The target is the phage DNA packaging protein Nu1, a terminase subunit, from Cetobacterium.

Target sequence: MKIEATENQLARLFKESERTIRDKYKQARIAPGKYDLINVIETYVSNIKKTISKDEIEEIEKNYKKSKVALNEAKLKIIEEEYISIDEVTEAVSTMIFNFKSKIMSLPKKIVIDLKKCTTSFEQEKTIERHVKKALGELKEYLELHEGD

Starting minibinder: NNDDAIKRMIAKENHRRILRIIKAIVEKGEKLEPALIRLFAGLDGELSEEEIEEKISLAKEAMRLIKEMLEDADEILEILKILQDAVERRMRQ

The predicted pose of the binder on its target:
Amino acid sequence: MKIEATENQLARLFKESERTIRDKYKQARIAPGKYDLINVIETYVSNIKKTISKDEIEEIEKNYKKSKVALNEAKLKIIEEEYISIDEVTEAVSTMIFNFKSKIMSLPKKIVIDLKKCTTSFEQEKTIERHVKKALGELKEYLELHEGD
Amino acid sequence: NNDDAIKRMIAKENHRRILRIIKAIVEKGEKLEPALIRLFAGLDGELSEEEIEEKISLAKEAMRLIKEMLEDADEILEILKILQDAVERRMRQ
């Protein structure tokens, strides 16, 4: 699935120079002056600067299963109006946010992969809806549990 | 015990801030979904120059929403670091 945009179109509509388009989106170039628009999005997203060090990210990813269990327990205790330690809530929420960041950063690529399997517009819309809902799911659940706080 | 009461008030205030930011992320994600649906729509046939330019504008909007959601996520993480650091200082006392 491919949307070909010219360098001039990207420059005009992104309000950037053609040189900036060449420099920023080299990885999305498919021919001189032509770009795969979806790869432009993926290139942009992959280059968004992170505020957390690699060591911190690796530690959190290593403990993913333990953190998911703690998040579920925190959600349950809040529903039952029980208190848990600030440390447990902080760790659980941090893991939830890092999982969200991971899902949203990979979203364009995962959608393209799954859309190759779709044959109808309805299937395409449902696939996109599914990926967005999956990325937002834990956040929406957490927000609903604390609605009115 | 004033220290406990102050700690609970600070945690509650920062949790409310976190909830507001999560709400903002969800709202942007709900705008992202239709932008992506429109971006990928109608790719079975040839696209006119006007249709390609509409797709580019949708890509720009999707990129903006994603960047803002990631910035919001980073703001939550910064709040949590402040809370964790405050807890560690009190535990050393």

All structures and binding outcomes here are computational predictions, and none has been measured.

Trial 1 makes the binder edits K7D and E33Q, and predicted binding stays about the same. Position 7 has no steady target contact either way. Q33 still rests against the target's E129 and V132, without placing a second negative charge beside E129. Relieving that repulsion apparently counts for little, and the starting design remains the running best.

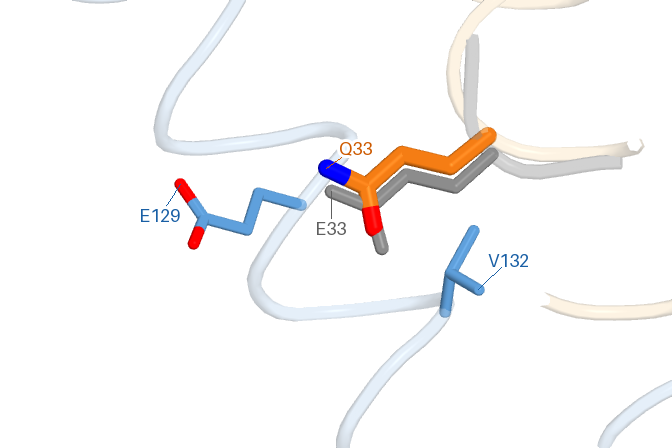
E33Q beside target E129 and V132, with the old side chain gray, the new one orange and target residues blue. Each close-up shows one of several predicted models, with close polar atoms joined by dashes; some don't hold up in repeat predictions, and the text doesn't count them.

Trial 2 pairs L32F with K67R and performs much like the running best in silico, so neither is kept. On binder helix 2, L32 only grazes the target, whereas the larger F32 reaches target L107 and V132. On helix 3, R67 adds a hydrogen bond to target Y44 but loses lysine's contact with target I48.

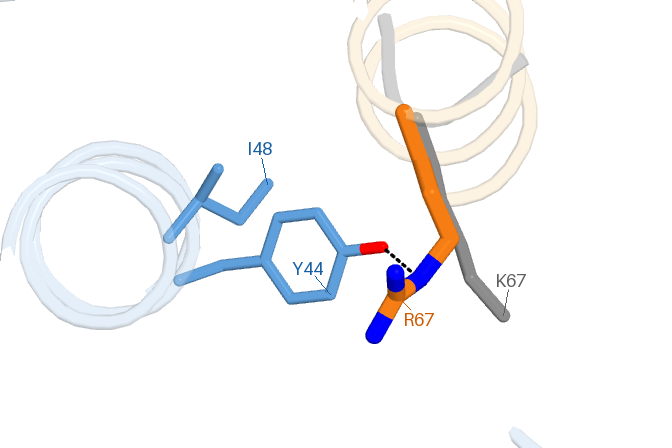
K67R with target Y44 and I48.

Trial 3, I56L with R64E, is predicted to improve binding. On helix 3, I56 touches target A5, Q9, L10, L13, F14 and L37, while leucine retains only Q9, L13 and L37. Binder K60 shifts its packing from target F14 to L13, and position 64 has no steady contact before or after. These contacts don't explain the gain. Leucine generally suits helices better than isoleucine, which might contribute, but neither edit is tested alone. Both enter the running best.

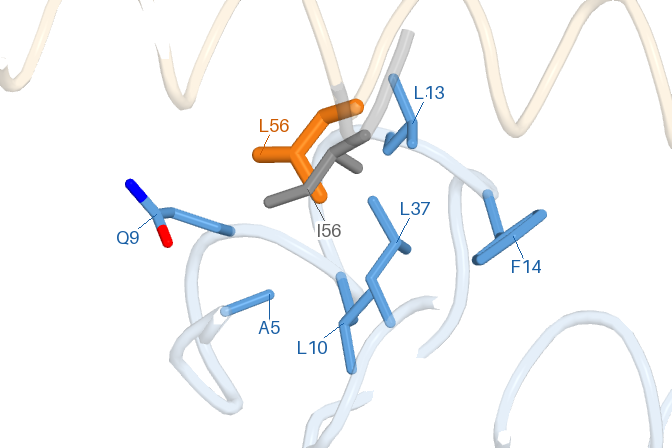
I56L among target A5, Q9, L10, L13, F14 and L37.

Trial 4 introduces M69R and I79L, and the variant underperforms in silico by a wide margin. Binder M69 lies against target F100 and I104, while I79 has no steady partner. The variant cannot be placed reliably, so its contacts are unknown. Forcing a charge onto that hydrophobic patch is a plausible cause, though I79L may contribute. Both are discarded.

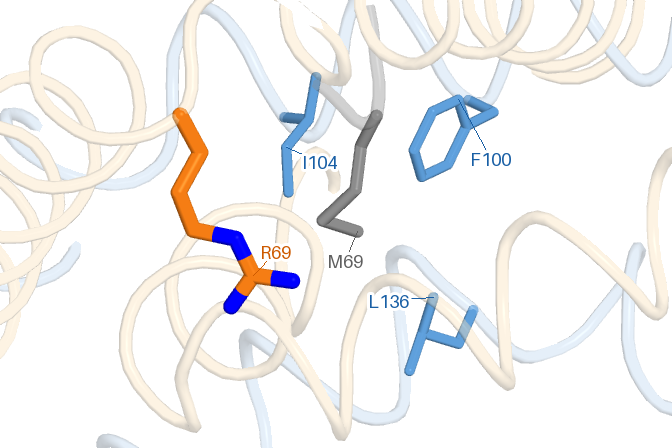
M69R near target F100, I104 and L136, with the variant laid onto the earlier design's pose.

With I18T and I22Y, trial 5 is predicted to bind more weakly and is dropped. On helix 2, T18 loses isoleucine's faint touch on target V93. Y22 keeps target L139, Y142 and L143 and adds M96, but binder L19 comes away from Y142. Tyrosine may be too bulky or polar for this spot, or threonine may weaken the helix.

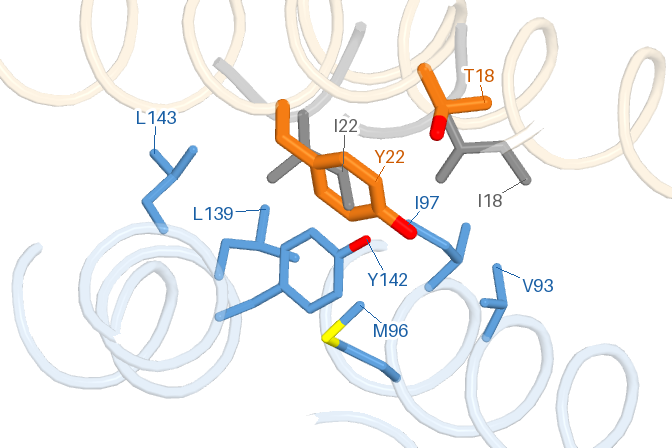
I22Y and I18T with target V93, M96, I97, L139, Y142 and L143.

Trial 6 combines I76A and M91E, with no real change in predicted binding. Alanine at 76 gives up most of the contact with target I97, and E91 brings a negative charge near target D87. Both look unfavorable, so these helix 3 positions seem fairly forgiving. The running best stands.

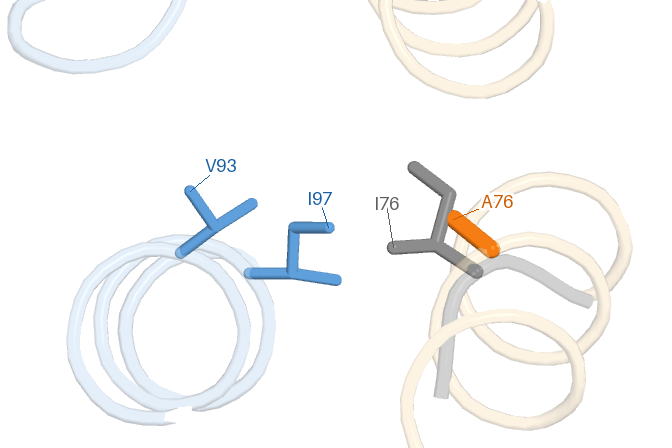
I76A beside target V93 and I97.

Trial 7 tries N14S with E33Q and comes out level in silico. Neither asparagine nor serine at 14 steadily engages the target, and Q33 again lies against target E129 and V132. Neutralizing this position once more brings no evident benefit, and the edits are left behind.

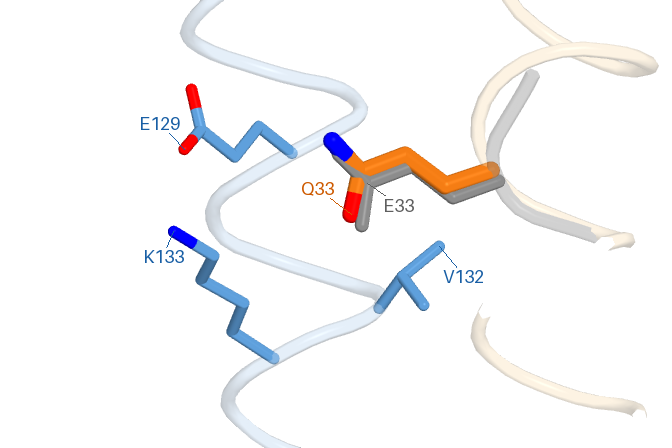
E33Q with target E129, V132 and K133.

In trial 8, L39M and L77Q leave predicted binding essentially unchanged and are not adopted. M39 trades target I3 and I38 for I41. Q77 keeps target I97, loses F98 and hydrogen bonds to K101, so a polar interaction may be compensating for lost hydrophobic packing.

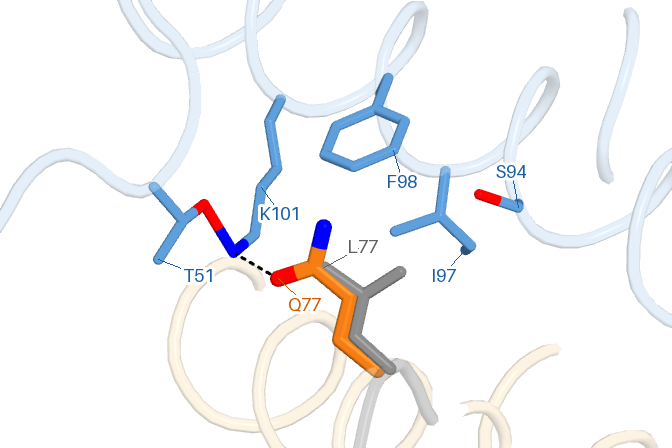
L77Q among target T51, S94, I97, F98 and K101.

Trial 9 puts L70F and L80K on helix 3, which is predicted to impair binding. F70 keeps target I48, K101, I104 and M105 and adds V45 and F100, but binder M69 loses target I104 and binder A73 loses target F100. K80 leaves target V93, forming a salt bridge with E91 and a hydrogen bond to S94. The ring may crowd its neighbors, or lysine may fit poorly in a partly hydrophobic site. Neither edit is kept.

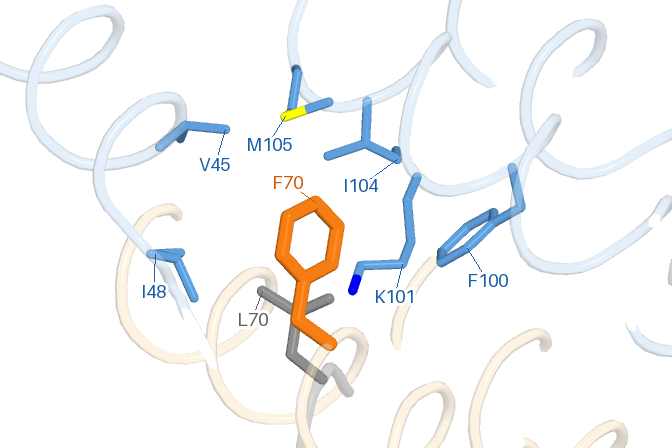
L70F among target V45, I48, F100, K101, I104 and M105.

Trial 10, I22L plus L80T, roughly matches the running best in silico without replacing it. L22 holds target L139, Y142 and L143 and reaches M96, as tyrosine did, suggesting that the M96 contact itself decides little. T80 stays on target T90 and V93 and hydrogen bonds to S94. Unlike lysine, this small neutral residue preserves the V93 contact, which may be why it is tolerated.

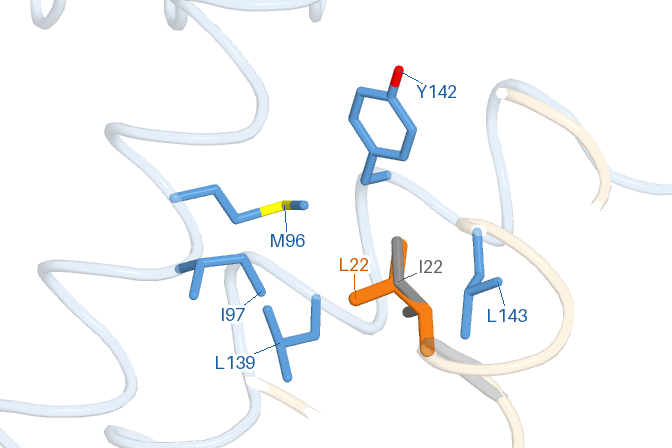
I22L with target M96, I97, L139, Y142 and L143.

Trial 11 makes L43D and L56M, and predicted binding holds steady. In a binder loop, D43 largely abandons leucine's contacts with target M1 and I3. M56 regains target A5 and L10 alongside Q9, L13 and L37. The changes may cancel, or both may matter little, and neither carries forward.

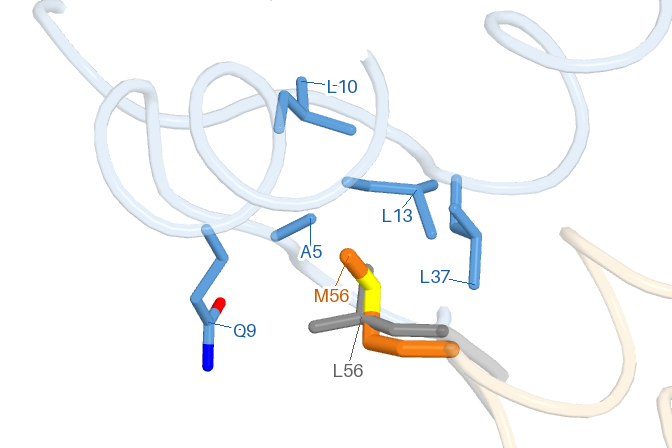
L56M among target A5, Q9, L10, L13 and L37.

Trial 12 brings in A11P and E33M, and the design is predicted to bind more tightly. A11 has no steady contact in the running best, whereas P11, just before helix 2, rests on target Y83. The pose shifts, and binder R8 gains a backbone hydrogen bond with target I86 and a salt bridge with D87. M33 keeps target E129 and V132 without the charge repulsion.

Proline packs well against aromatic rings and may stiffen this segment in a shape suited to the target's strand. Since E33Q also removes the charge with no evident gain, proline is the likelier contributor, although it is not isolated. Both edits join the running best.

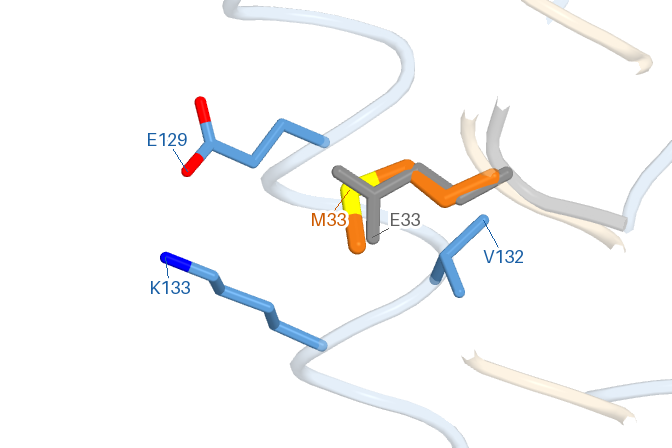
E33M beside target E129, V132 and K133.

Trial 13 tests M9L and V26I, with about the same predicted binding. On the binder's strand, M9 spans target I79, Y83, I84 and S85, while leucine keeps only Y83. I26 covers the same target L139, K140 and L143 as valine. Methionine's wider reach seems dispensable, but the running best stays as it is.

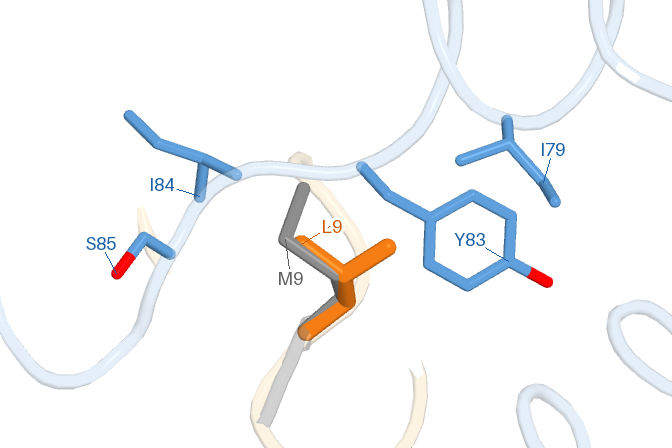
M9L with target I79, Y83, I84 and S85, the old binder laid onto the new pose.

Trial 14, carrying I25F and D74Q, underperforms in silico and is set aside. F25 adds target L136 to its contacts with F100 and L139. Q74 loses the salt bridge to target K101, while binder L70 also leaves K101 and binder M69 leaves target I104. The missing charge pair, crowding by the ring, or both could be responsible.

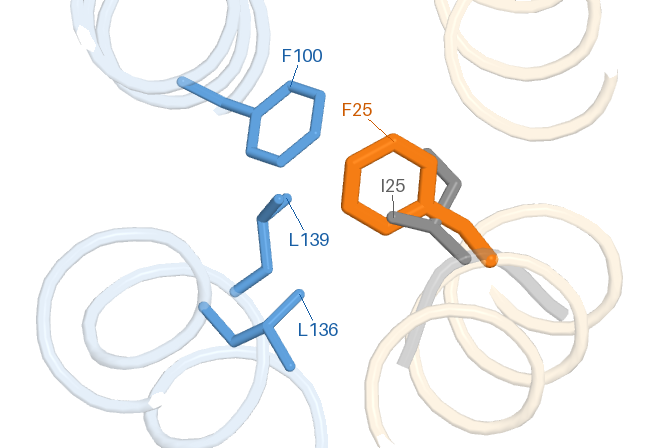
I25F with target F100, L136 and L139, the old binder laid onto the new pose.

Trial 15 couples M9L with M33K and makes no appreciable difference to predicted binding. L9 again retains only target Y83. K33 lies against target E129 and V132 as methionine does, with no salt bridge appearing, which further suggests that charge at 33 matters little. Neither edit is retained.

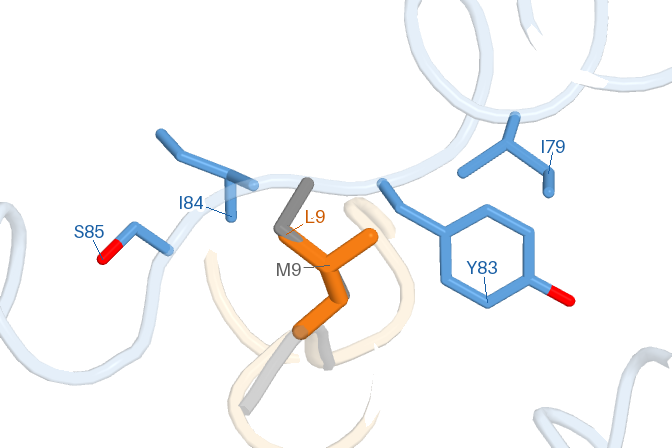
M9L near target I79, Y83, I84 and S85, with the old binder overlaid on the new pose.

In trial 16, N2D and L19Q perform on a par with the running best in silico and are not taken up. Position 2 makes no steady contact in either form. L19 sits against target Y142, L143 and H146, whereas glutamine only brushes these and D149. The contacts don't explain why this loosening is tolerated.

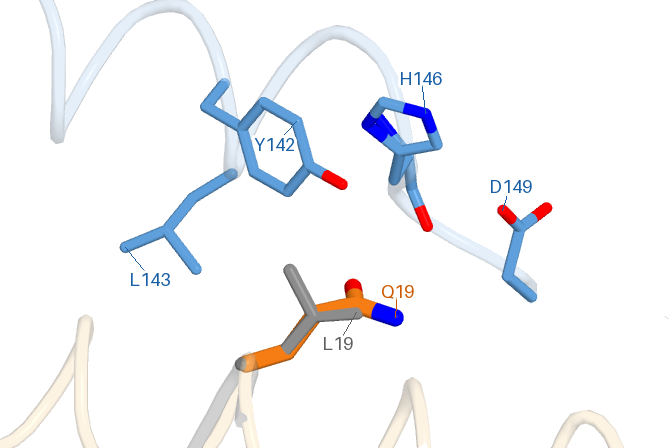
L19Q with target Y142, L143, H146 and D149, the old binder laid onto the new pose.

Trial 17 applies K23A and L77I, leaving predicted binding where it was. A23 still touches target L143, so lysine's length and charge appear unnecessary. I77 loses target S94 and F98 but keeps I97, the partner shared by every residue tried here. The running best is unchanged.

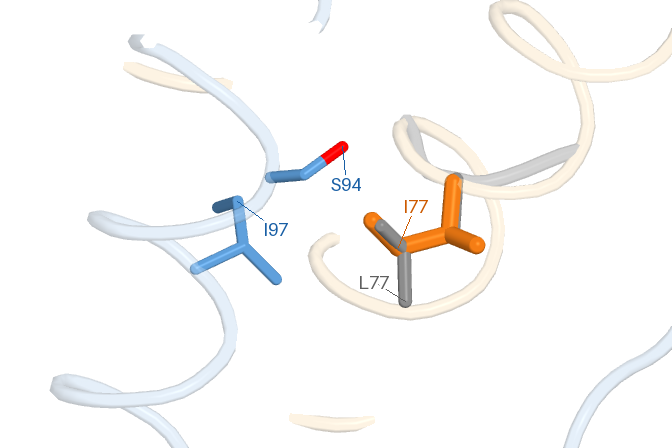
L77I with target S94 and I97, the old binder laid onto the new pose.

Trial 18 makes L19I and L32M, and the result is effectively a tie in silico. I19 preserves the contacts with target Y142, L143 and H146. M32, like leucine, only skims target I104 and L107, adding a light touch on V132. These conservative swaps are not kept.

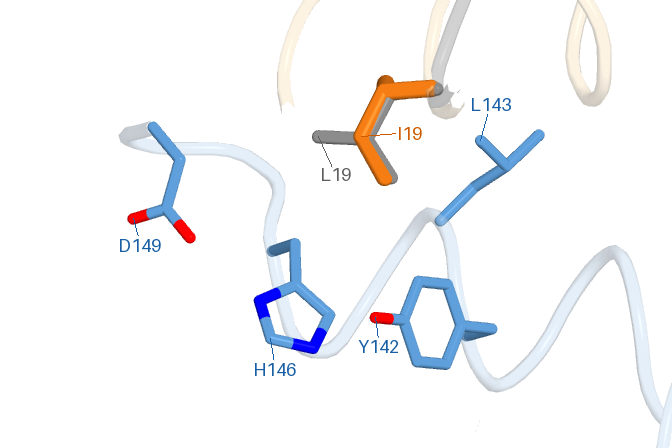
L19I beside target Y142, L143, H146 and D149.

The best design overall comes from trial 12. It carries A11P, E33M, I56L and R64E and is predicted to bind far more tightly than the start.

Final sequence: NNDDAIKRMIPKENHRRILRIIKAIVEKGEKLMPALIRLFAGLDGELSEEEIEEKLSLAKEAMELIKEMLEDADEILEILKILQDAVERRMRQ

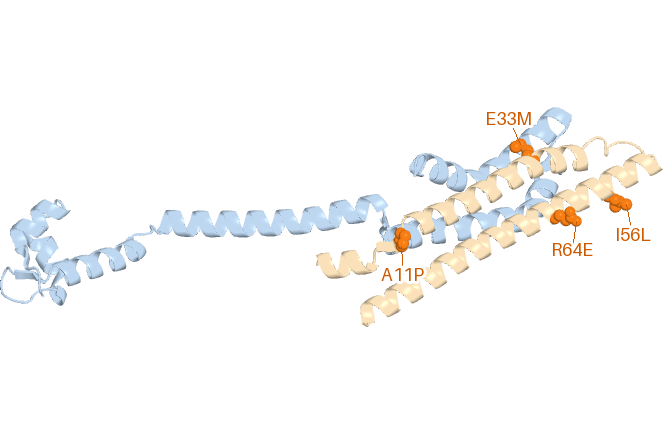
The final complex, with the target pale blue, the binder pale orange and side chains that differ from the start as orange spheres.

For this target, the predictions favor a binder that lays two largely hydrophobic helical faces against the target's helices. On helix 2, binder I22, I25 and V26 gather around target L139, while L36, I37 and F40 meet target I128. On helix 3, binder M69, L70 and A73 cover the patch around target F100 and I104, and L80 covers target T90 and V93. Medium aliphatic side chains are the safest choice at 22, 25, 69 and 70, with leucine or threonine at 80. Acidic residues at binder 74 and 30 pair with target K101 and K140, though position 30 is untested.

The predictions also favor an N-terminal segment running along the target's strand, with backbone hydrogen bonds from binder R8, I10 and K12, and proline at 11 against target Y83. Leucine at 56 and glutamate at 64 are favored as a pair, for reasons the contacts leave open. Binder positions 9, 19, 23, 32, 33, 76 and 77 appear to accept some variety.

The things to avoid, all inferred from paired edits, are a positive charge at 69 or 80, aromatic rings at 22, 25 or 70, and loss of the acid at 74. Each of those rings reaches more of the target, yet each belongs to a design predicted to bind more weakly.